The target is 2-C-methyl-D-erythritol 4-phosphate cytidylyltransferase from Planctomycetota.

Target sequence: MPSVSVIIAAAGLGLRMGGSVKKPYLELEGRPIFLRSVEKFVGLEVASTSGGPPINVTEIILVVGGAELDYVTAQWGGVISQYATHVRLVQGGGRRQDSVYCGLQSLSEDTEIVLVHDAVRPLVSSEVVKSVMKTAWEKGAVIPAVPIQATVKEADSQNRITRTVDRGGLWMAQTPQGFRKEILLRAYDALAETGEEVTDDAQAVEKLGYPVEIVPGSPSNIKITTPEDLRLATALLQLEAKD

Starting minibinder sequence: MRKFRYMPYRIIYYINGKGKYIALEFNNYDDAKEFAKRFKERGYEFDPYINDHKYRYDLETEELYRVD

In silico complex, binder last:
């Protein structure tokens, strides 16, 4: 049975940038954003298209900043321990990539597929997650993405437009991003050696020259980074409850 | 020779006795020790382990000893 480990990155999200440092721990309709993100993966499985056994989430690795670890354990440890899928807490590093690497060090030996998910994306659908799991198993590396619909502009340091970018073939990346374990480990080992910085996990894999597939994401799979995003997420949750 | 930069130091926090637990992993001993001290002071029950139960940290003596 192909086993999936999910790394939820709740650390390394710009603690030095002010208000955004608290975003994963803000509450959305009475539950912390990070916890809602964790819950999207609990007990998840998908049938393999190759006729093999189902692909199944067997563990969740929640990567938390050192300053938040006490709060998460004390306030939410009881809730987390009751989930059908085992959750482990791992102390993260200063950058997102450092936190993901901490999570990779915690992987079970039996893990075959790794998903990496932003803790501030609490609205991802099971359909998107299952598509990522299946494609990661079949193709080795995949992300969900949406096409860019708006006109894209480049601007200088004075905020003056320098050109309009041809948006053909451009996509907005989302998470969870899915990989065969050995591919993602190779990518992150290389980053640790070179010191290079990446903005997502796909970029690390791209630097190895390994092809990364796209599957359809969703416009509702928003990343909560501003108070306006939190209001939008609330509205989206209320619509889901009425449907 | 390349080494992984992070080695998990594990603490097992017991919830409602020993039937349910959560594992907490740290990349260095001092952070694990500091966490365990704070949680002991709050009265929480836990049993810290390092390197997948090869070692046990004794919170009273502050000593690390091999258990396997």
């Amino acid at each position: 049975m192909p086993s999936v480990s999910v790394i939820i990155a709740a650390a390394g999200l710009g603690l030095r940038m002010g208000g955004s440092v608290k975003k994963p721990y803000l509450e959305l309709e009475g539950r912390p954003i990070f916890l809602r993100s964790v819950e999207k993966f609990v007990g998840l499985e998908v049938a393999s298209t190759s006729g093999g056994p189902p692909i199944n989430v067997t563990e969740i690795i929640l990567v938390v900043g050192g300053a938040e670890l006490d709060y998460v354990t004390a306030q939410w440890g009881g809730v987390i321990s009751q989930y059908a899928t085992h959750v482990r807490l791992v102390q993260g590093g200063g950058r997102r990539q450092d936190s993901v690497y901490c999570g990779l060090q915690s992987l079970s030996e039996d893990t075959e597929i790794v998903l990496v998910h932003d803790a501030v994306r609490p609205l991802v659908s099971s359909e998107v997650v299952k598509s990522v799991m299946k494609t990661a198993w079949e193709k080795g590396a995949v992300i969900p993405a949406v096409p860019i619909q708006a006109t894209v502009k480049e601007a200088d340091s004075q905020n003056r437009i320098t050109r309009t970018v041809d948006r053909g073939g451009l996509w907005m990346a989302q998470t969870p991003q899915g990989f065969r374990k050995e591919i993602l480990l190779r990518a992150y080992d290389a980053l640790a050696e070179t010191g290079e910085e990446v903005t997502d996990d796909a970029q690390a894999v791209e630097k190895l020259g390994y092809p990364v597939e796209i599957v359809p994401g969703s416009p509702s799979n928003i990343k909560i980074t501003t108070p306006e995003d939190l209001r939008l997420a609330t509205a989206l949750l209320q619509l889901e409850a009425k449907d | 020779m390349r080494k992984f930069r992070y080695m998990p130091y594990r603490i097992i926090y017991y919830i409602n006795g020993k039937g349910k637990y959560i594992a907490l992993e740290f990349n260095n001993y001092d952070d694990a020790k500091e966490f365990a001290k704070r949680f002991k002071e709050r009265g929480y029950e836990f049993d810290p382990y390092i390197n997948d139960h090869k070692y046990r940290y004794d919170l009273e003596t502050e000593e690390l000893y091999r258990v396997d």

All structures here are computed, and every judgment of binding comes from those predicted interfaces rather than from measurement.

## Step 1: R42K

Each variant is compared with the reference, the best design so far, which is initially the starting sequence. R42K changes binder Arg42, a first-helix residue that forms a salt bridge with target Asp70. Predicted affinity decreases, and the edit is dropped. The model cannot place the variant reliably, so its contacts are unknown. Lysine keeps the charge, but may replace arginine's longer reach and broad hydrogen-bonding group poorly in this setting.

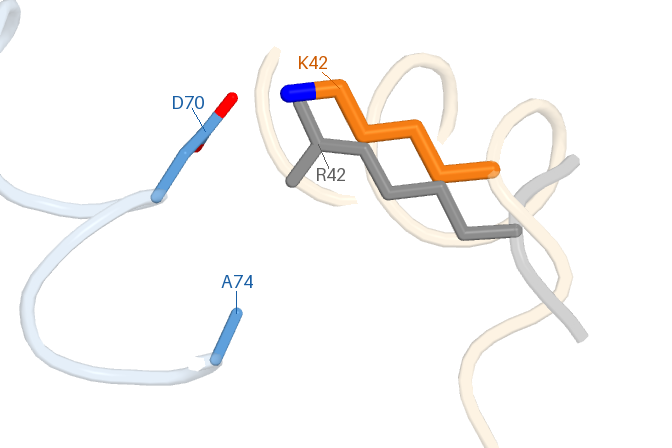
R42K beside target Asp70 and Ala74, with the old side chain in gray, the new one in orange and target residues in blue. In every panel, a dashed line is a polar contact in that particular model; the discussion ignores those that don't recur across predictions.

## Step 2: R10E and E25Q

Binder Arg10, on the first strand, lies near the like charge of target Arg88. Binder Glu25, on the second strand, forms a salt bridge with Arg88 and hydrogen bonds to target Ser106 and, backbone to backbone, to Leu89 and Gln91. The double variant is a poorer predicted binder and is discarded. Its pose is uncertain. Losing the salt bridge may outweigh any relief of repulsion, although this step cannot separate the edits.

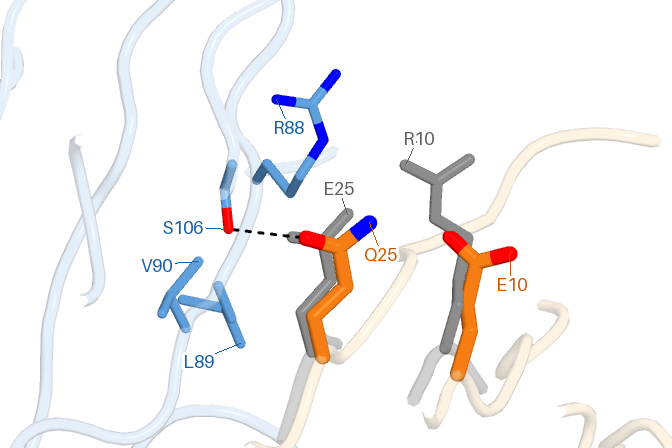
R10E and E25Q with target Arg88, Leu89, Val90 and Ser106.

## Step 3: I22E and D31F

Binder Ile22, on the second strand, rests against target Ile80 and Leu89, while Asp31, in the first helix, touches and hydrogen bonds to target Gln91. The variant is much less likely to bind, by the model, and the reference stands. No dependable complex emerges. One edit brings charge to a hydrophobic patch and the other removes a polar partner, so either could be responsible.

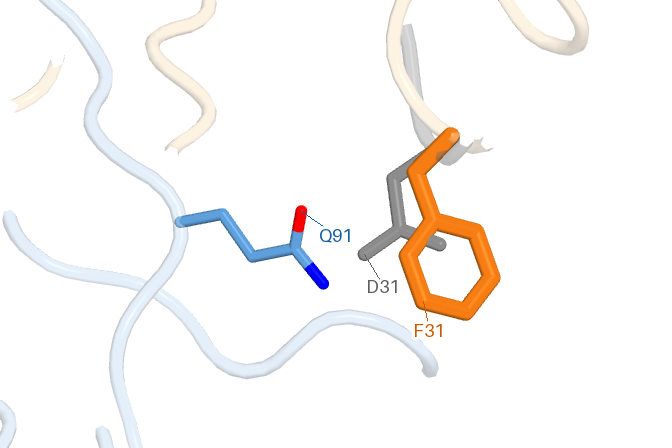
D31F near target Gln91, with the variant superposed on the earlier design's pose.

## Step 4: I22M

Binder Ile22, the partner of target Ile80 and Leu89, now changes alone to another hydrophobic residue. This design is expected to be a weaker binder and is not kept. Its placement is unresolved, but the result suggests that hydrophobicity is insufficient here. Isoleucine is branched and suits a strand, whereas the longer, flexible methionine may fit the patch less snugly.

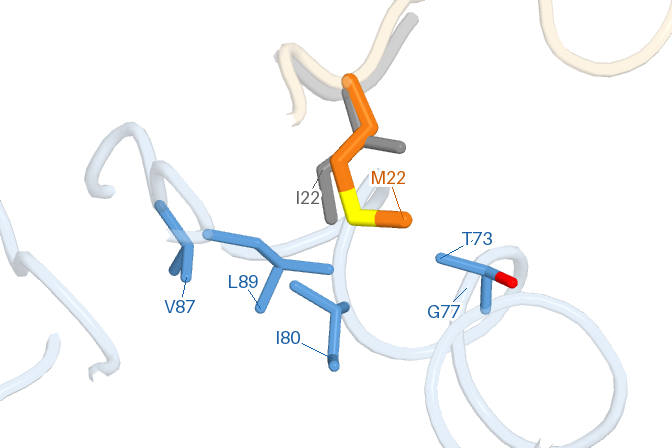
I22M among target Thr73, Gly77, Ile80, Val87 and Leu89.

## Step 5: F35W and F39D

Both edits lie in the binder's first helix, which faces a target helix. Phe35 contacts target Leu69, Asp70 and Thr73, and Phe39 contacts Asp70, Thr73 and Ala74. Predicted affinity decreases sharply, and neither edit is retained. With no trustworthy pose, the cause is open. Tryptophan may crowd the helices, and aspartate trades a nonpolar surface for a negative charge that could repel Asp70.

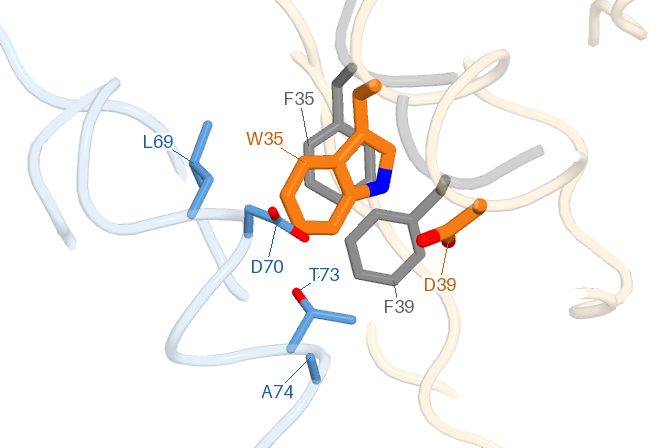
F35W and F39D opposite target Leu69, Asp70, Thr73 and Ala74.

## Step 6: R10Y and F39L

These edits replace binder Arg10, close to target Arg88, and binder Phe39, which lies against target Asp70, Thr73 and Ala74. The result is a far poorer predicted binder, so the reference is unchanged. The model again settles on no clear arrangement. Leucine may cover the target helix less fully than phenylalanine, but the change at position 10 could equally contribute.

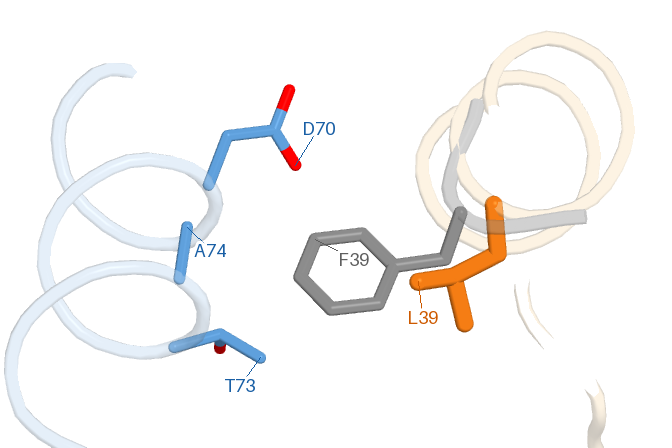
F39L facing target Asp70, Thr73 and Ala74.

## Step 7: I22Y

An aromatic residue replaces binder Ile22 at its contact with target Ile80 and Leu89. By the model, the variant is much less likely to bind, and it is set aside. Its geometry cannot be established. Together with the methionine result, this suggests a site that suits a compact, branched side chain and has difficulty accommodating a large ring with a polar tip.

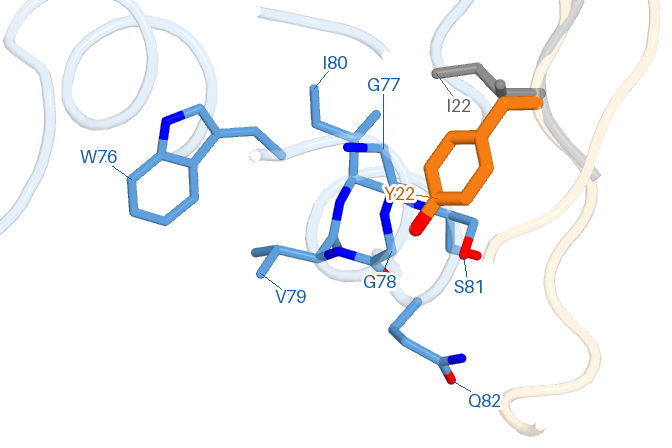
I22Y near target Trp76 through Gln82, with the variant overlaid on the earlier design's pose.

## Step 8: R5E

Binder Arg5 sits in the N-terminal loop and has no persistent target contact in the reference. With its charge reversed, predicted affinity decreases, and the edit is not adopted. The variant has no reliable pose, and the known contacts do not explain the loss. A longer-range electrostatic effect or a change in the loop's shape is possible.

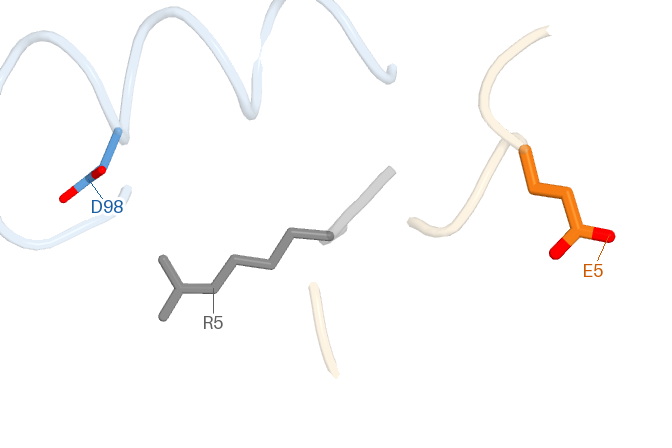
R5E and target Asp98, with the variant superposed on the earlier design's pose.

## Step 9: F35R

Binder Phe35, in the first helix, lies against target Leu69, Asp70 and Thr73. With arginine in its place, the design is expected to be a stronger binder and becomes the reference.

Arg35 still touches Leu69, forms a salt bridge with Asp70 and hydrogen bonds to the backbone of target Gly66. Its aliphatic stem probably preserves some packing while its charged tip engages polar groups that phenylalanine cannot. This apparently outweighs the lost packing of binder Leu24, Asp31 and Phe39 against target Thr73, Gln91 and Ala74, respectively.

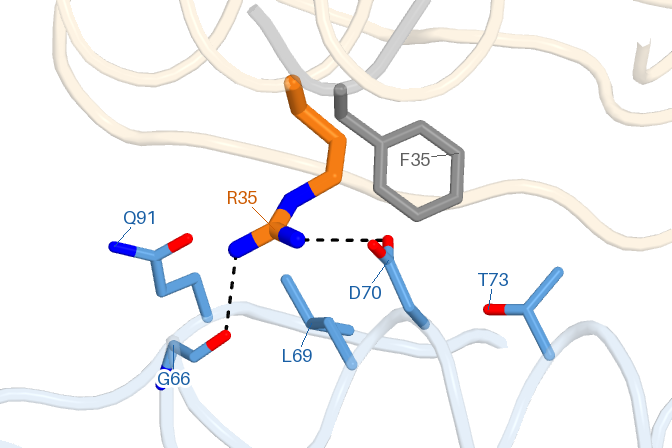
F35R with target Gly66, Leu69, Asp70, Thr73 and Gln91.

## Step 10: E25Y

Binder Glu25 pairs through its backbone with target Leu89 and Gln91, and also forms the Arg88 salt bridge and the Ser106 hydrogen bond. Replacing it with tyrosine greatly decreases predicted affinity, so glutamate stays. The model gives no credible placement for the variant. Tyrosine cannot supply the negative charge, and its bulk may also disturb the pairing of the strands.

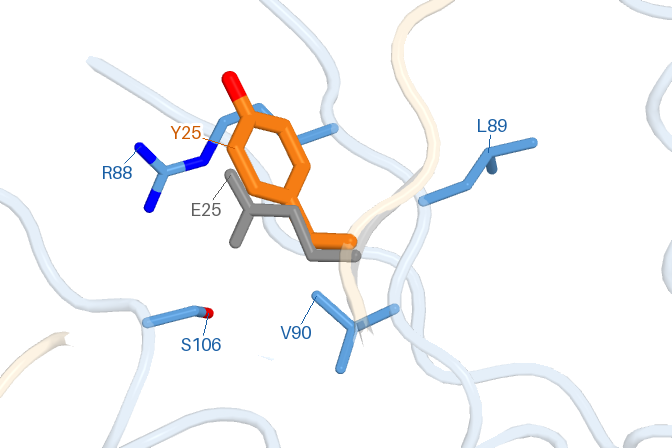
E25Y beside target Arg88, Leu89, Val90 and Ser106.

## Step 11: R42K and D47E

In the reference, binder Arg42 lies against target Asp70 and forms a salt bridge with it. Binder Asp47, on the third strand, has no lasting target contact. The double variant is a far better predicted binder, and both edits pass into the new reference.

Lys42 only grazes Asp70, and Glu47 makes no consistent contact. Elsewhere, binder Asn27 gains a hydrogen bond to target Gln105, and Asp31 again rests against Gln91. The edited residues' own contacts do not explain the gain, and neither edit can be credited alone. R42K was unfavorable in step 1, but Arg35 now also engages Asp70, which may make Arg42 dispensable.

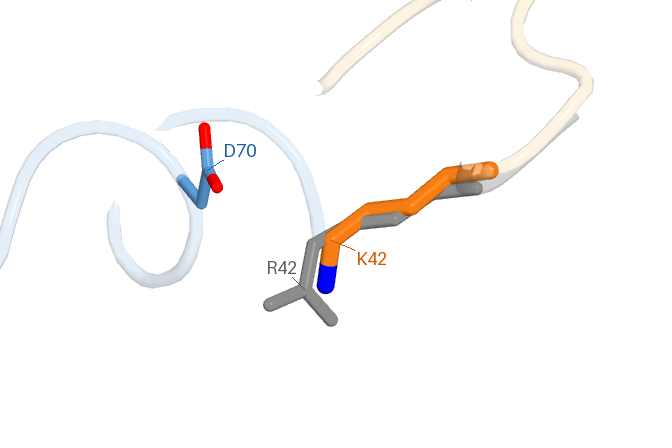
R42K next to target Asp70.

## Step 12: Y65I

Binder Tyr65, on the fifth strand, has no sustained contact with the target. Predicted affinity is essentially unchanged by the edit, and the reference is retained. Ile65 also stays clear of the target. The position probably tolerates the change because it lies outside the interface and isoleucine is well suited to a strand.

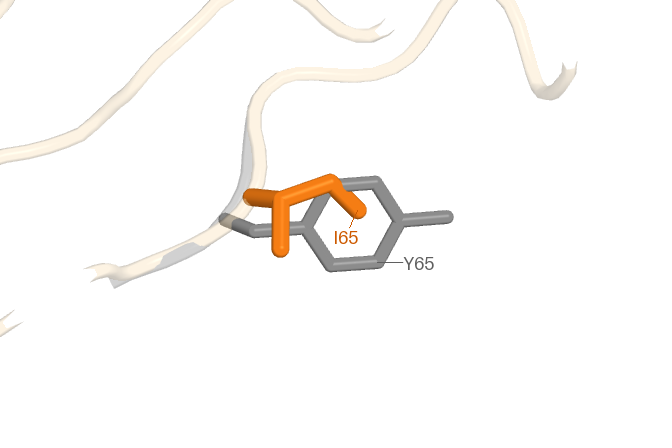
Y65I, with no target residue near enough to be drawn.

## Step 13: E25Q

This edit, earlier combined with R10E, now alone removes the charge that binder Glu25 presents to target Arg88, close to its Ser106 hydrogen bond. The variant is less likely to bind, by the model, and is not carried forward.

Gln25 keeps the backbone pairing with Leu89 and Gln91, but the Arg88 salt bridge becomes a plain hydrogen bond and the Ser106 bond disappears. Because the two side chains are similar in size, the loss points to the carboxylate itself, consistent with the tyrosine result.

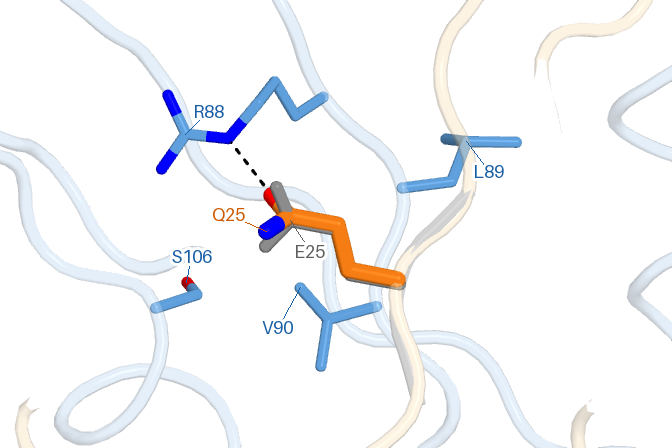
E25Q with target Arg88, Leu89, Val90 and Ser106.

## Step 14: Y44F

Binder Tyr44, in the loop after the first helix, only brushes target Ala74. Without its hydroxyl, the design is about as good a predicted binder as the reference, which remains in place. Phe44 sits more fully against Ala74, and binder Arg38 and Lys42 gain packing against target Asp70. These added contacts seem to matter little, and the hydroxyl appears unnecessary.

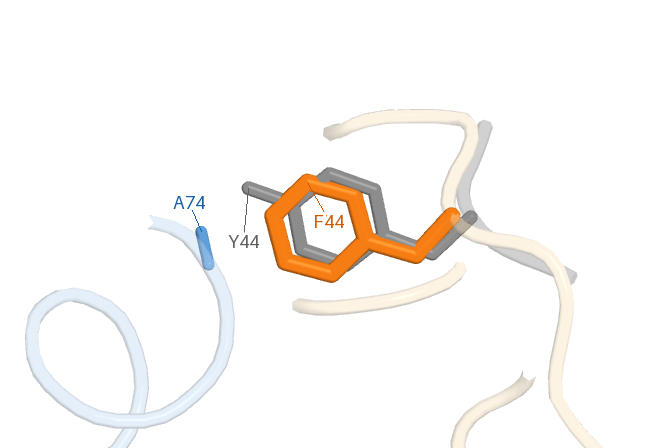
Y44F beside target Ala74.

## Step 15: F4Y and I15V

Both edits fall in binder loops. Phe4 has no stable target contact in the current reference, while Ile15 covers target Gly77 and Gly78. The model finds the variant about equally likely to bind, and neither edit is kept.

Tyr4 reaches target Asp189, and the shorter Val15 retains only the Gly78 contact. Binder Ile22 additionally touches target Ser81, but Asn27 loses its hydrogen bond to Gln105. The gains and losses may cancel, or each may simply be minor.

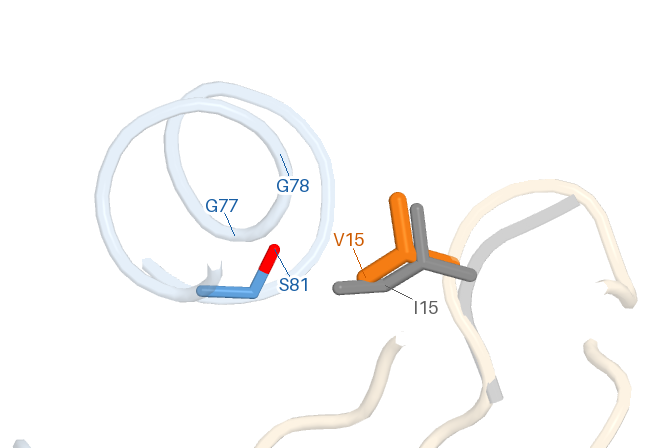
I15V near target Gly77, Gly78 and Ser81.

## Step 16: R5Q and Y44F

In the current reference, binder Arg5 lies along target Leu107, a loop residue, and hydrogen bonds to its backbone. Binder Tyr44 lightly touches target Ala74. The double variant is expected to be a much weaker binder and is discarded.

Gln5 loses the Leu107 interactions and only skims Gln105, while Phe44 contacts Asp70 and Ala74. Binder Tyr13 and Ile15 also lose contact with target Thr73 and Gly77, respectively. Since Y44F alone was neutral, R5Q is the likelier cause, though the edits may interact. Arginine's length and positive charge may help hold this loop against the target, in keeping with the earlier R5E result.

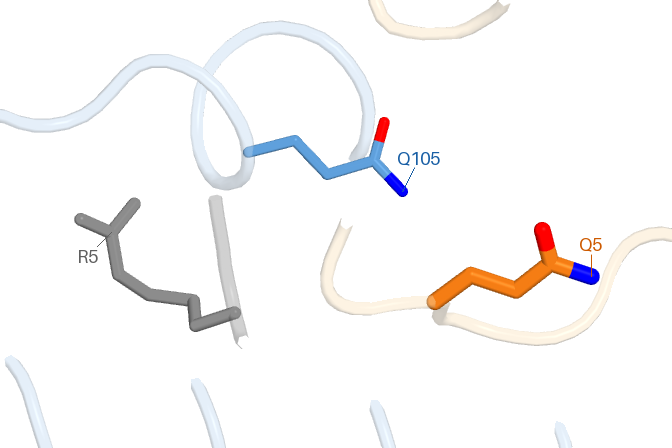
R5Q near target Gln105, with the old binder overlaid on the new pose.

## Step 17: L24Y

Binder Leu24, on the second strand, sits against target Leu69 and Leu89. With tyrosine here, predicted affinity decreases, and the reference stands.

Tyr24 keeps these contacts and also touches and hydrogen bonds to target Thr73. Binder Tyr21 gains contact with target His86, and Ile22 shifts from Ile80 to Gly77. Binder Ile15 loses Gly78, and Phe26 loses Leu69. The larger ring probably displaces its neighbors, costing more in hydrophobic fit than its hydrogen bond returns.

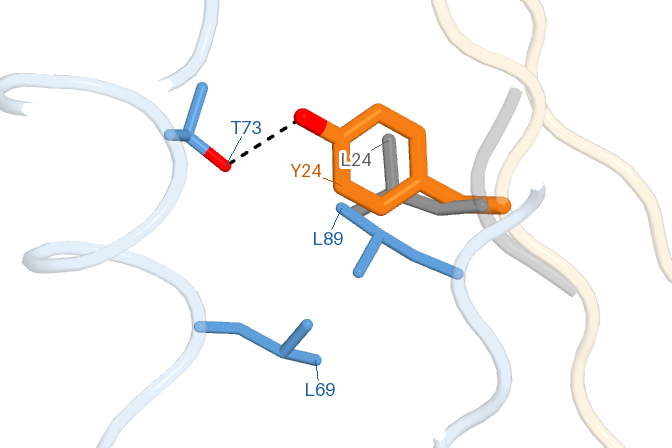
L24Y among target Leu69, Thr73 and Leu89.

## Final design and target preferences

The best design is the reference from step 11, carrying F35R, R42K and D47E. It is a far better predicted binder than the starting design, and its interface is modelled with confidence.

Final sequence: MRKFRYMPYRIIYYINGKGKYIALEFNNYDDAKERAKRFKEKGYEFEPYINDHKYRYDLETEELYRVD

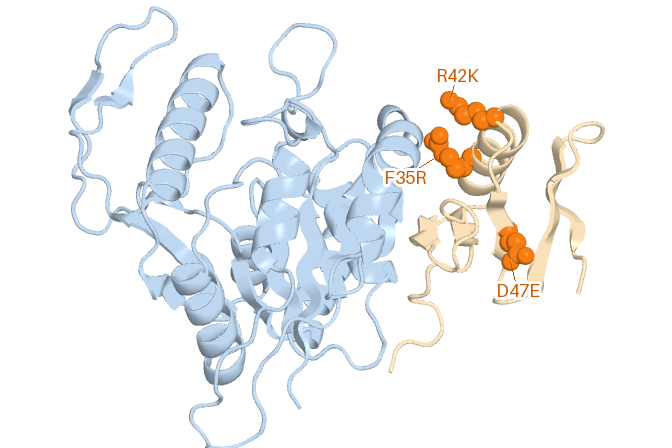
The final complex, with the target in pale blue, the binder in pale orange and side chains that differ from the start as orange spheres.

The predictions favor a binder strand that pairs with the target's strand, through backbone bonds from Ala23 and Glu25 to target Leu89 and Gln91. Position 25 is best served by a carboxylate facing Arg88 and Ser106. Compact aliphatic residues, Ile22 and Leu24, suit the patch formed by target Leu69, Ile80 and Leu89.

Along the target helix, the model favors arginine at binder position 35, where it reaches Gly66, Leu69 and Asp70, with Arg38 also pairing with Asp70. Binder Tyr13 and Phe39 cover Thr73, although Phe39 is only tested alongside other edits. Lys42 and Glu47 are supported only together, in the presence of Arg35. On the other side of the strand, binder Arg5 holds the backbone of target Leu107, Met7 lies against Val90, Cys102, Gln105 and Ser106, and Asn27 and Asp31 hydrogen bond to Gln105 and Gln91, respectively.

The predictions argue against neutralizing Glu25, replacing Arg5 with an acidic or shorter neutral residue, and placing methionine at position 22 or tyrosine at 22 or 24. Extra contacts are of little predicted value when they disturb the fit of this central strand.